Reading an antibody interface on a Bacteroidota phosphoesterase

The surface this antibody Fv covers is a patch of loops on a phosphoesterase from Bacteroidota, where aromatic rings and isoleucines mix with histidines and lysines. All structures here are predicted, and the binding outcomes are computed from them rather than measured.

The target sequence is MKRIGLLSDTHAYWDERYIKYFSECDEIWHAGDIGSMEIVDKFQSFKPFRAVYGNIDGQDIRAIYSKHLRFTVEGADIWMTHIGGYPGKYDREVIPEIYRNPPDLFISGHSHILKVLYDKTLKLLHINPGAAGKYGFHKKRTLVRFTIDNKMFKDLEVIELGEK

The starting antibody is VH: EVQLVQSGAEVKKPGSSVKVSCKASGYTSTKYTVSWVRQAPGQGLEWMGEILPFFDVAYYAQKFQGRVTITADESTSTAYMELSSLRSEDTAVYYCARISFDDDDFEEYWGQGTLVTVSS VL: NFMLTQPHSVSESPGKTVTISCTRSSGSIGDLYVQWYQQRPGSAPTTVIYRDSNRASGVPDRFSGSIDSSSNSASLTISGLKTEDEADYYCQSADEYSNNVVFGGGTKLTVL

The two are predicted to dock like this:
């Protein structure tokens, strides 16, 4: 069983509540647009950290992280990428591979809009954790927590950090 | 108080380029956007793109992709918009607008506008 | 991509109330903040409403903004109309995919 703290689109904004709400998580996943190495360093010193880069991330972050990350946790196949779209409207770059080899969980960010959707055709769960930072037109800053246990996703929580 | 001052009006020939400047004074935030919006005579507002100078990243409306370049020089607090391959339909007033995104207060400032006339 | 549709013009007498609609063609109006801008002839636009319903500094409290999810629209309401309110009004929202900003077509308000 692994407890996951998931966030995206921090845009170089650090909030101590990230540590507070992820304190009981086993791993932290960042879906891109991190914004600075300060954010990376804080999460890496806190817990096991996985991330992808987003469109605003500079070469320092891109030298460490990939655009796409495909990995296994508790037997579940996970694909995380910043610009990925969602069920019914996947990004053009994602379409060939997601239909050929769908993951169990597809994570994206970029839109700053929280989404939790199930793709019945591909039998995959999609999560966009929304934006944790302050840049953009989003109304709420959000974090997501969930548990992976023996290929099952459960106990999904949305944490609202307040209005932007 | 923040003021955005744009460069003066320009008359250009078709096929040439124009570069409009937008200088900010009285504001020191490092996390902001500068947007460029144009308005043809008698027409509405049309978003062209924006820059986030802190990240050195610009976004462009699809209509202008490949013709517009938005840049910033933070040492002079000046943003620039360059539009290439000008046509008569590019005749418009070009505005810059600035929004801070590192504080909770909404502050949006507009430049006075720059008339660009593309004459055949 | 999406469009924001506004009526081309509206008119009303001084002291009355007018509502300017802004309808989003695709995606939910409620997902991203809407701003409203006022533009007088020969002048740059100025913000009157930001983040759906907040008045910008110096904007009289007779200006209000609202969202109607059922019609997928935003509205700017101006009560107690004054002749100084005569201007063009634009709504603005964003595209969740492209980070692009979109303006409505604009509404000319005439105060008769």
């Amino acid at each position: 069983m692994k407890r996951i703290g998931l966030l995206s689109d921090t845009h170089a904004y650090w909030d101590e509540r990230y540590i507070k709400y992820f304190s009981e998580c086993d791993e932290i996943w960042h879906a891109g647009d991190i914004g600075s190495m300060e954010i990376v360093d804080k999460f890496q010193s806190f817990k096991p950290f996985r991330a992808v880069y987003g469109n605003i991330d500079g070469q320092d972050i891109r030298a460490i992280y990939s655009k796409h990350l495909r990995f296994t946790v508790e037997g579940a196949d996970i694909w995380m990428t910043h610009i990925g779209g969602y069920p019914g409207k996947y990004d053009r770059e994602v379409i060939p591979e997601i239909y050929r080899n769908p993951p169990d969980l597809f994570i994206s960010g970029h839109s700053h809009i929280l989404k939790v959707l199930y793709d019945k055709t591909l039998k995959l769960l999609h999560i966009n954790p929304g934006a944790a930072g302050k840049y953009g037109f989003h109304k709420k800053r959000t974090l997501v927590r969930f548990t992976i246990d023996n290929k099952m996703f459960k106990d999904l929580e949305v944490i609202e950090l307040g209005e932007k | 108080e923040v003021q955005l001052v744009q460069s003066g009006a320009e008359v250009k020939k078709p096929g040439s380029s124009v570069k409009v400047s937008c200088k900010a004074s009285g504001y020191t935030s490092t996390k902001y956007t500068v947007s460029w919006v144009r308005q043809a005579p008698g027409q509405g507002l049309e978003w062209m793109g924006e820059i986030l100078p802190f990240f050195d990243v610009a976004y462009y409306a699809q209509k202008f992709q490949g013709r517009v370049t938005i840049t910033a020089d933070e040492s002079t607090s000046t943003a620039y918009m360059e539009l290439s391959s000008l046509r008569s339909e590019d005749t418009a007033v070009y505005y810059c607008a600035r929004i801070s995104f590192d504080d909770d207060d909404f502050e949006e400032y507009w430049g006075q506008g720059t008339l660009v006339t593309v004459s055949s | 991509n999406f469009m924001l549709t506004q009526p081309h013009s509206v008119s009303e007498s001084p002291g009355k109330t007018v509502t300017i609609s802004c309808t989003r063609s695709s995606g939910s109006i409620g997902d991203l903040y809407v701003q409203w801008y006022q533009q007088r002839p020969g002048s740059a636009p100025t913000t009157v409403i930001y983040r759906d319903s907040n008045r910008a500094s110096g904007v009289p409290d007779r200006f209000s903004g609202s969202i109607d999810s059922s019609s997928n629209s935003a509205s700017l309401t101006i009560s107690g109309l004054k002749t100084e309110d005569e201007a063009d009004y634009y709504c603005q929202s964003a595209d969740e995919y492209s980070n692009n900003v979109v303006f409505g077509g604009g509404t000319k308000l005439t105060v008769l």

Antibody residues carry HC for the heavy chain or LC for the light chain, and residues without a prefix belong to the target. Numbering runs sequentially along each chain. Each mutant is built from and compared with the reference, meaning the best design so far.

What happens when HC F55L, HC V57F and LC L32S are made together? In CDR-H2, HC F55 rests against H11, A12, G35 and I56, and HC V57 against I56, while LC L32 in CDR-L1 lies on I113 and F137. The mutant comes out far behind in the prediction. It has no reliable pose, so disturbed hydrophobic packing is only a guess at the cause.

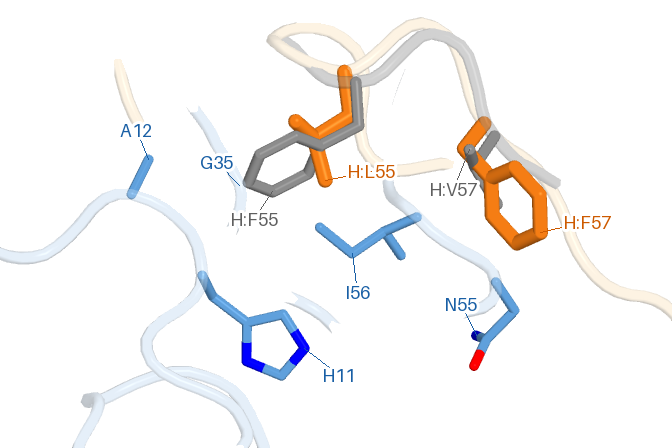
HC F55L and HC V57F are laid onto the earlier pose, with old side chains gray, new ones orange, and target H11, A12, G35, N55 and I56 blue. Only one of the repeated predictions is pictured each time, with dashes for its possible hydrogen bonds; the discussion ignores those that don't recur across predictions.

How do LC G30D, LC L32F and LC Y97F fare? The glycine backbone hydrogen-bonds to K139, the leucine touches I113 and F137, and the CDR-L3 tyrosine leans on Y86 while its backbone bonds to H110. A much weaker binder is expected. LC D30 keeps its bond and LC F32 adds H138, but LC F97 only grazes K89. The swaps together may shift CDR-L3, though none can be blamed alone.

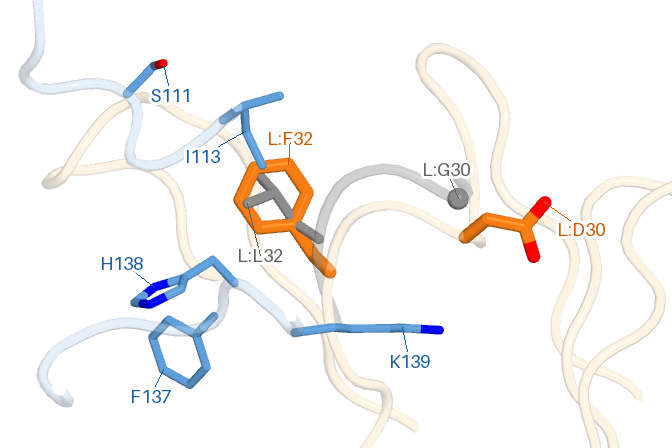
LC L32F and LC G30D appear with S111, I113, F137, H138 and K139.

What comes of HC Y59E and LC Y33K? HC Y59 hydrogen-bonds to N55, while LC Y33 pairs backbones with F137, covers H138 and K139, and bonds to the K139 backbone. The swaps are expected to reduce affinity sharply. The bonds to N55 and K139 disappear, though the other LC 33 contacts survive, and a lysine beside K139 may also be repelled.

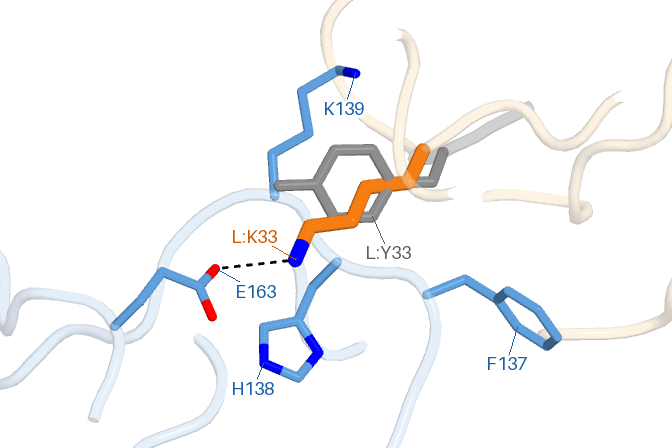
LC Y33K is shown with F137, H138, K139 and E163.

What about HC F55V with LC I29K, changing the ring on H11, A12, G35 and I56 and an isoleucine that brushes K139? The prediction puts this mutant far behind. No dependable pose emerges, although valine is plausibly too short to span the ring's site.

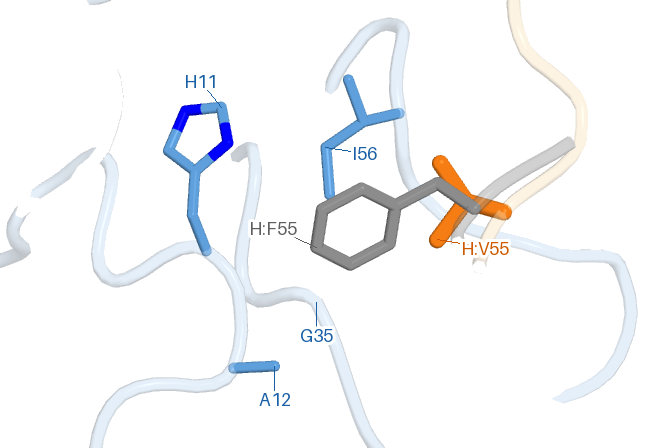
HC F55V is drawn beside H11, A12, G35 and I56.

What follows from LC D31V, LC Q35V and LC A94W? The aspartate touches I113, the glutamine skims F137, and the alanine sits against that same ring. This mutant is expected to be a weaker binder. LC V31 stays on I113, LC V35 has no lasting contact, and LC W94 reaches H112, G136 and F137. LC V101 loses F137, which suggests crowding around the ring.

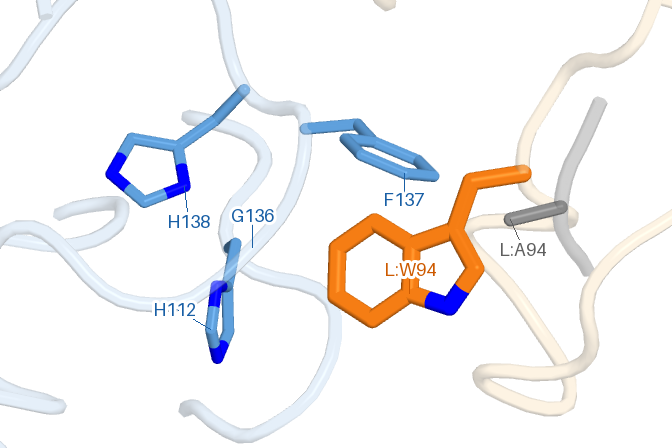
LC A94W appears with H112, G136, F137 and H138.

How does HC F55Y combine with LC Y97D? One swap alters the ring between H11 and I56, and the other replaces the tyrosine contacting Y86 and H110. A large drop in affinity is expected. The pose is too uncertain to read, but aspartate would probably be a poor packing partner for Y86.

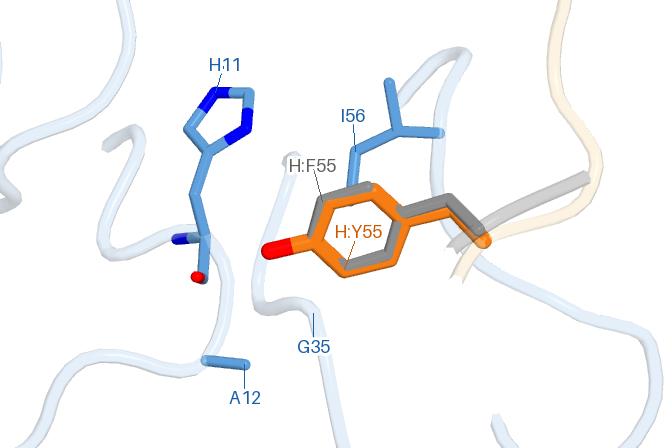
HC F55Y is shown near H11, A12, G35 and I56.

What if HC F55Q replaces the ring at H11, A12, G35 and I56, while HC F101Y alters the CDR-H3 ring on Y135? The mutant comes out behind in the prediction. HC Y101 still meets Y135, whereas HC Q55 only brushes its neighbours, so the flexible amide probably fills the site less well.

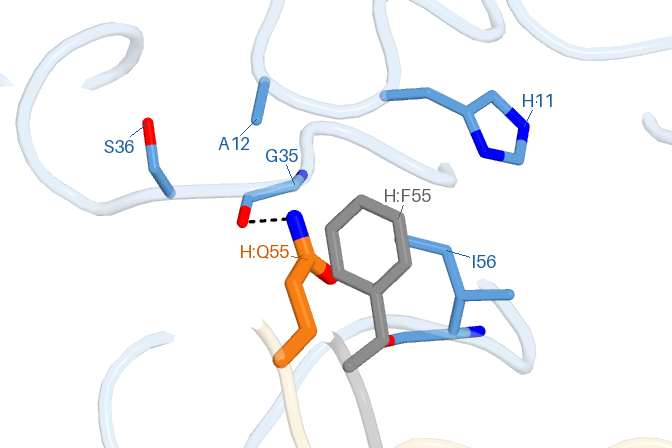
HC F55Q is drawn with H11, A12, G35, S36 and I56.

Where do HC F55Y, LC I29Y and LC N99R lead? Besides the ring at H11 and I56, they change residues with only faint contacts, LC I29 to K139 and LC N99 to N55 and H110. Predicted affinity is about the same, and the reference stays. HC Y55 keeps the packing and bonds to the H11 backbone, the LC Y29 backbone bonds to K139, and LC R99 lies along H110 to H112 and bonds to Y135. Losses elsewhere may cancel these gains, including the HC K31 bond to A12 and the HC D104 salt bridge with K134.

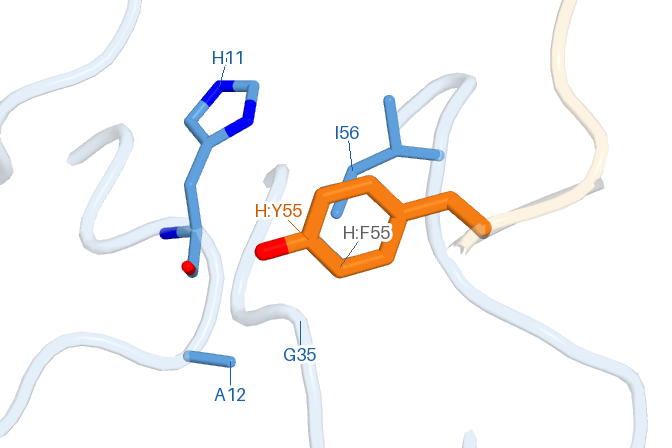
HC F55Y appears among H11, A12, G35 and I56.

How does a mutant with HC L52F, HC F101V and LC Y97K compare? HC L52 and HC F101 both press against Y135, and LC Y97 contacts Y86 and H110. It is expected to bind much more weakly. Its placement is unreliable, so the contacts offer no explanation, though resizing two partners of Y135 or removing the ring beside Y86 could matter.

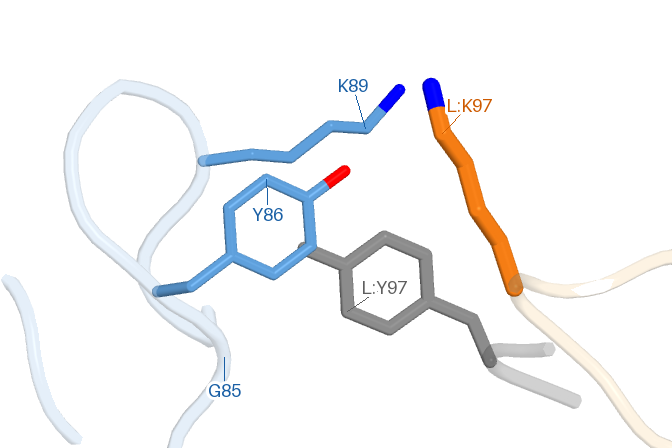
LC Y97K is shown with G85, Y86 and K89.

What do HC F106W and LC N99Q do, given that the CDR-H3 phenylalanine has no stable target contact and the CDR-L3 asparagine hardly reaches N55 and H110? They are expected to enhance affinity, and this mutant becomes the reference. LC Q99 hydrogen-bonds to the H110 backbone, probably because its extra methylene brings the amide within range. HC W106 shows no stable contact here, but may still contribute.

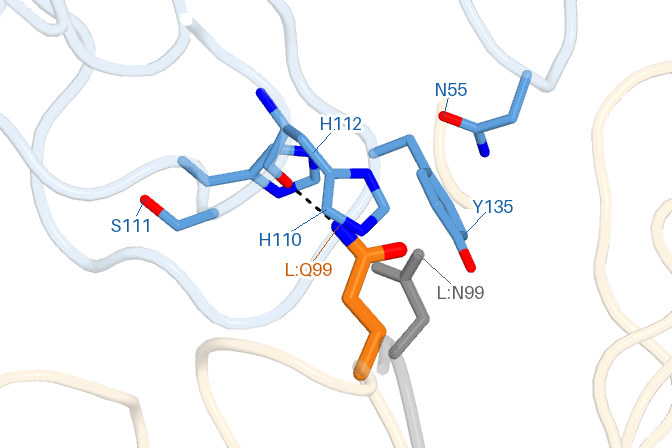
LC N99Q is drawn with N55, H110, S111, H112 and Y135.

What is the effect of HC I99R, HC D102E and LC Y97F? In CDR-H3, the isoleucine has no lasting target contact and the aspartate just skims K134, while the light-chain tyrosine meets Y86 and H110. This mutant comes out ahead in the prediction, and all three swaps join the reference. HC R99 only grazes F137, but HC E102 lies against Y13 and K134 and bonds to K134 through its backbone. LC F97 keeps Y86 and H110 and adds K89. Elsewhere, HC F54 settles on A12 and LC Q35 on F137. Glutamate's longer reach may help, though no swap is isolated. LC Y97F also appears in an earlier mutant that falls far behind, so its fit probably depends on the accompanying swaps.

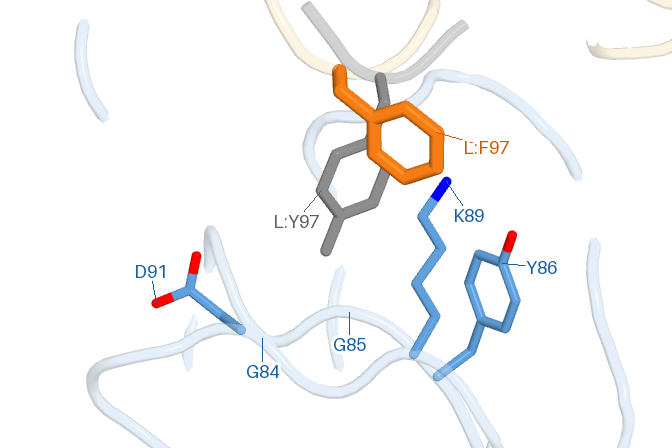
LC Y97F appears with G84, G85, Y86, K89 and D91.

What happens with HC F55M, LC G30D and LC E96T? The phenylalanine spans H11, A12, G35 and I56, the glycine backbone bonds to K139, and the CDR-L3 glutamate rests on S111 and I113. The swaps are expected to reduce affinity greatly. LC D30 retains the bond, but HC M55 holds only G35 and I56, LC T96 scarcely reaches its partners, and LC Q99 loses its packing against H110. Thinner packing on both chains is a likely cause.

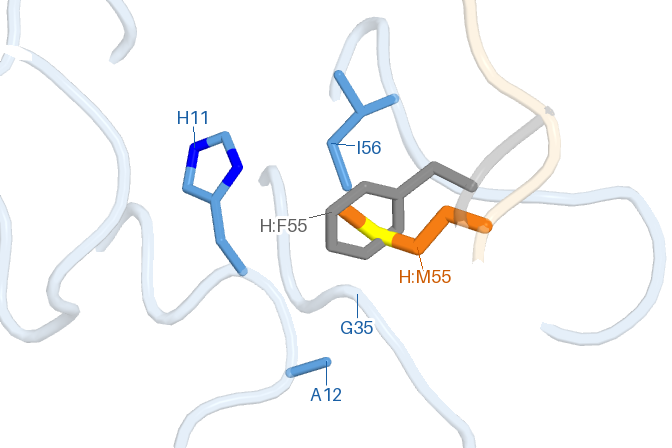
HC F55M is shown beside H11, A12, G35 and I56.

How do HC V57I, HC E102D and LC Q99S turn out? The valine touches I56, the glutamate engages Y13 and K134, and the glutamine both lies against H110 and bonds to its backbone. A weaker binder is expected. HC I57 still meets I56, but HC D102 merely brushes K134, and LC S99 makes no persistent contact. Both shortened side chains give up recently gained contacts, which suggests that reach matters at these positions.

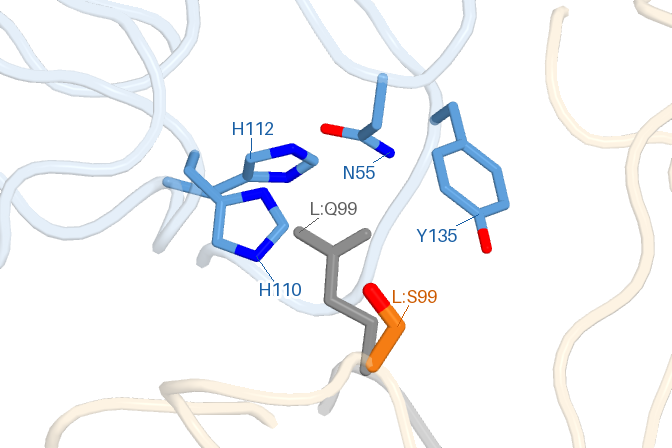
LC Q99S is drawn near N55, H110, H112 and Y135.

What about HC F55L, HC F101Y and LC D31R? The first ring covers H11, A12, G35 and I56, the second sits on Y135, and the aspartate touches I113. In the prediction, this mutant trails far behind. HC Y101 and LC R31 keep their packing, but HC L55 only skims H11, A12 and G35, and both HC K31 and HC F54 lose A12. Leucine probably cannot stand in for the flat ring, and the arginine may be repelled by nearby K115.

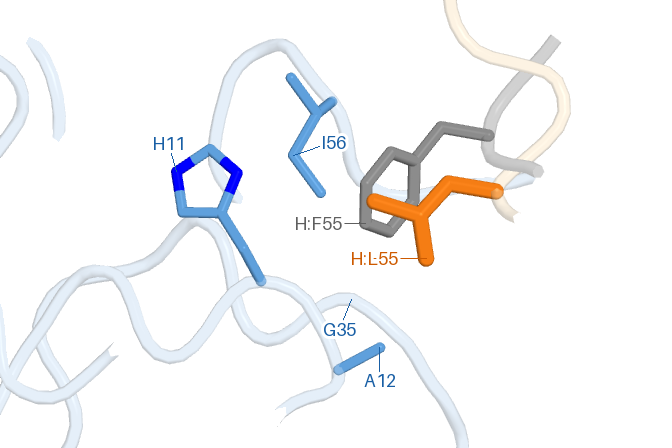
HC F55L appears with H11, A12, G35 and I56.

Where do HC Y59P, LC Y33N and LC Q35L leave the design? HC Y59 bonds to N55, LC Y33 runs along F137, H138 and K139, and LC Q35 touches F137. The mutant comes out about level in the prediction, so the reference is kept. HC P59 has no stable contact, while LC L35 stays on F137. LC N33 gives up K139 but keeps the backbone pairing, rests on F137, and bonds to the backbones of F137 and H138. These bonds, with new ones from LC E96 to Y86 and LC Q99 to S111, may offset the losses.

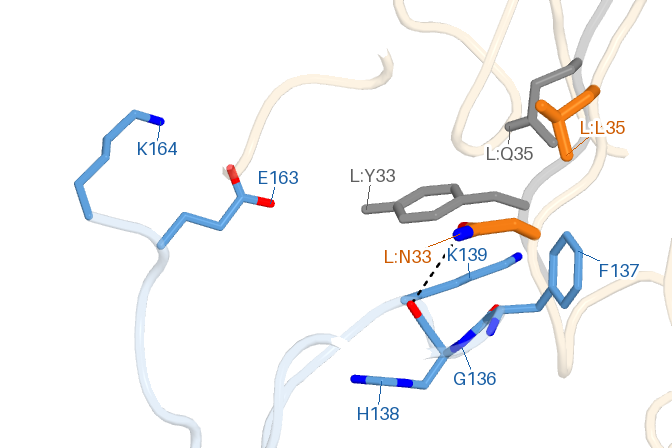
LC Y33N and LC Q35L are shown with G136, F137, H138, K139, E163 and K164.

The best design overall carries HC I99R, HC D102E, HC F106W, LC Y97F and LC N99Q. It is expected to be a much stronger binder than the starting antibody, and its interface is predicted with confidence.

Its sequence is VH: EVQLVQSGAEVKKPGSSVKVSCKASGYTSTKYTVSWVRQAPGQGLEWMGEILPFFDVAYYAQKFQGRVTITADESTSTAYMELSSLRSEDTAVYYCARRSFEDDDWEEYWGQGTLVTVSS VL: NFMLTQPHSVSESPGKTVTISCTRSSGSIGDLYVQWYQQRPGSAPTTVIYRDSNRASGVPDRFSGSIDSSSNSASLTISGLKTEDEADYYCQSADEFSQNVVFGGGTKLTVL

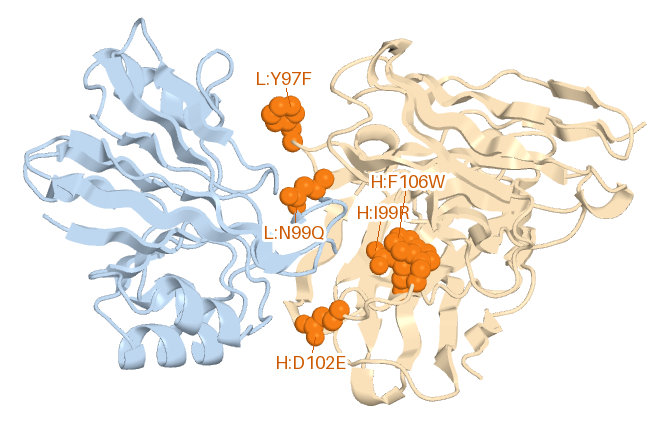
The whole final complex has the target in pale blue, the antibody in pale orange, and the side chains that differ from the start as orange spheres.

What, then, does this target want from a binder? The predictions favor an aromatic ring at HC 55, against H11, A12, G35 and I56, with phenylalanine the best supported and tyrosine tolerated in one combination. They favor keeping Y135 among HC T33, HC L52 and HC F101, with a hydrogen bond from HC E50. F137 is surrounded by residues including LC L32, LC A94, LC V101 and, in the final model, HC W106. Side chains with enough reach appear to suit HC 102, where glutamate meets Y13 and K134, and LC 99, where glutamine bonds to the H110 backbone. A ring at LC 97 covers Y86, the LC 33 backbone pairs with F137, and the acidic HC D104 and LC D52 form salt bridges with K134 and K139.

The predictions disfavor mutants with a non-aromatic residue at HC 55, a charge at LC 97, a bulky ring at LC 94, shortened side chains at HC 102 and LC 99, or new positive charges in CDR-L1 near K115 and K139. Because every mutant combines swaps, these preferences are inferences from patterns rather than tests of single positions.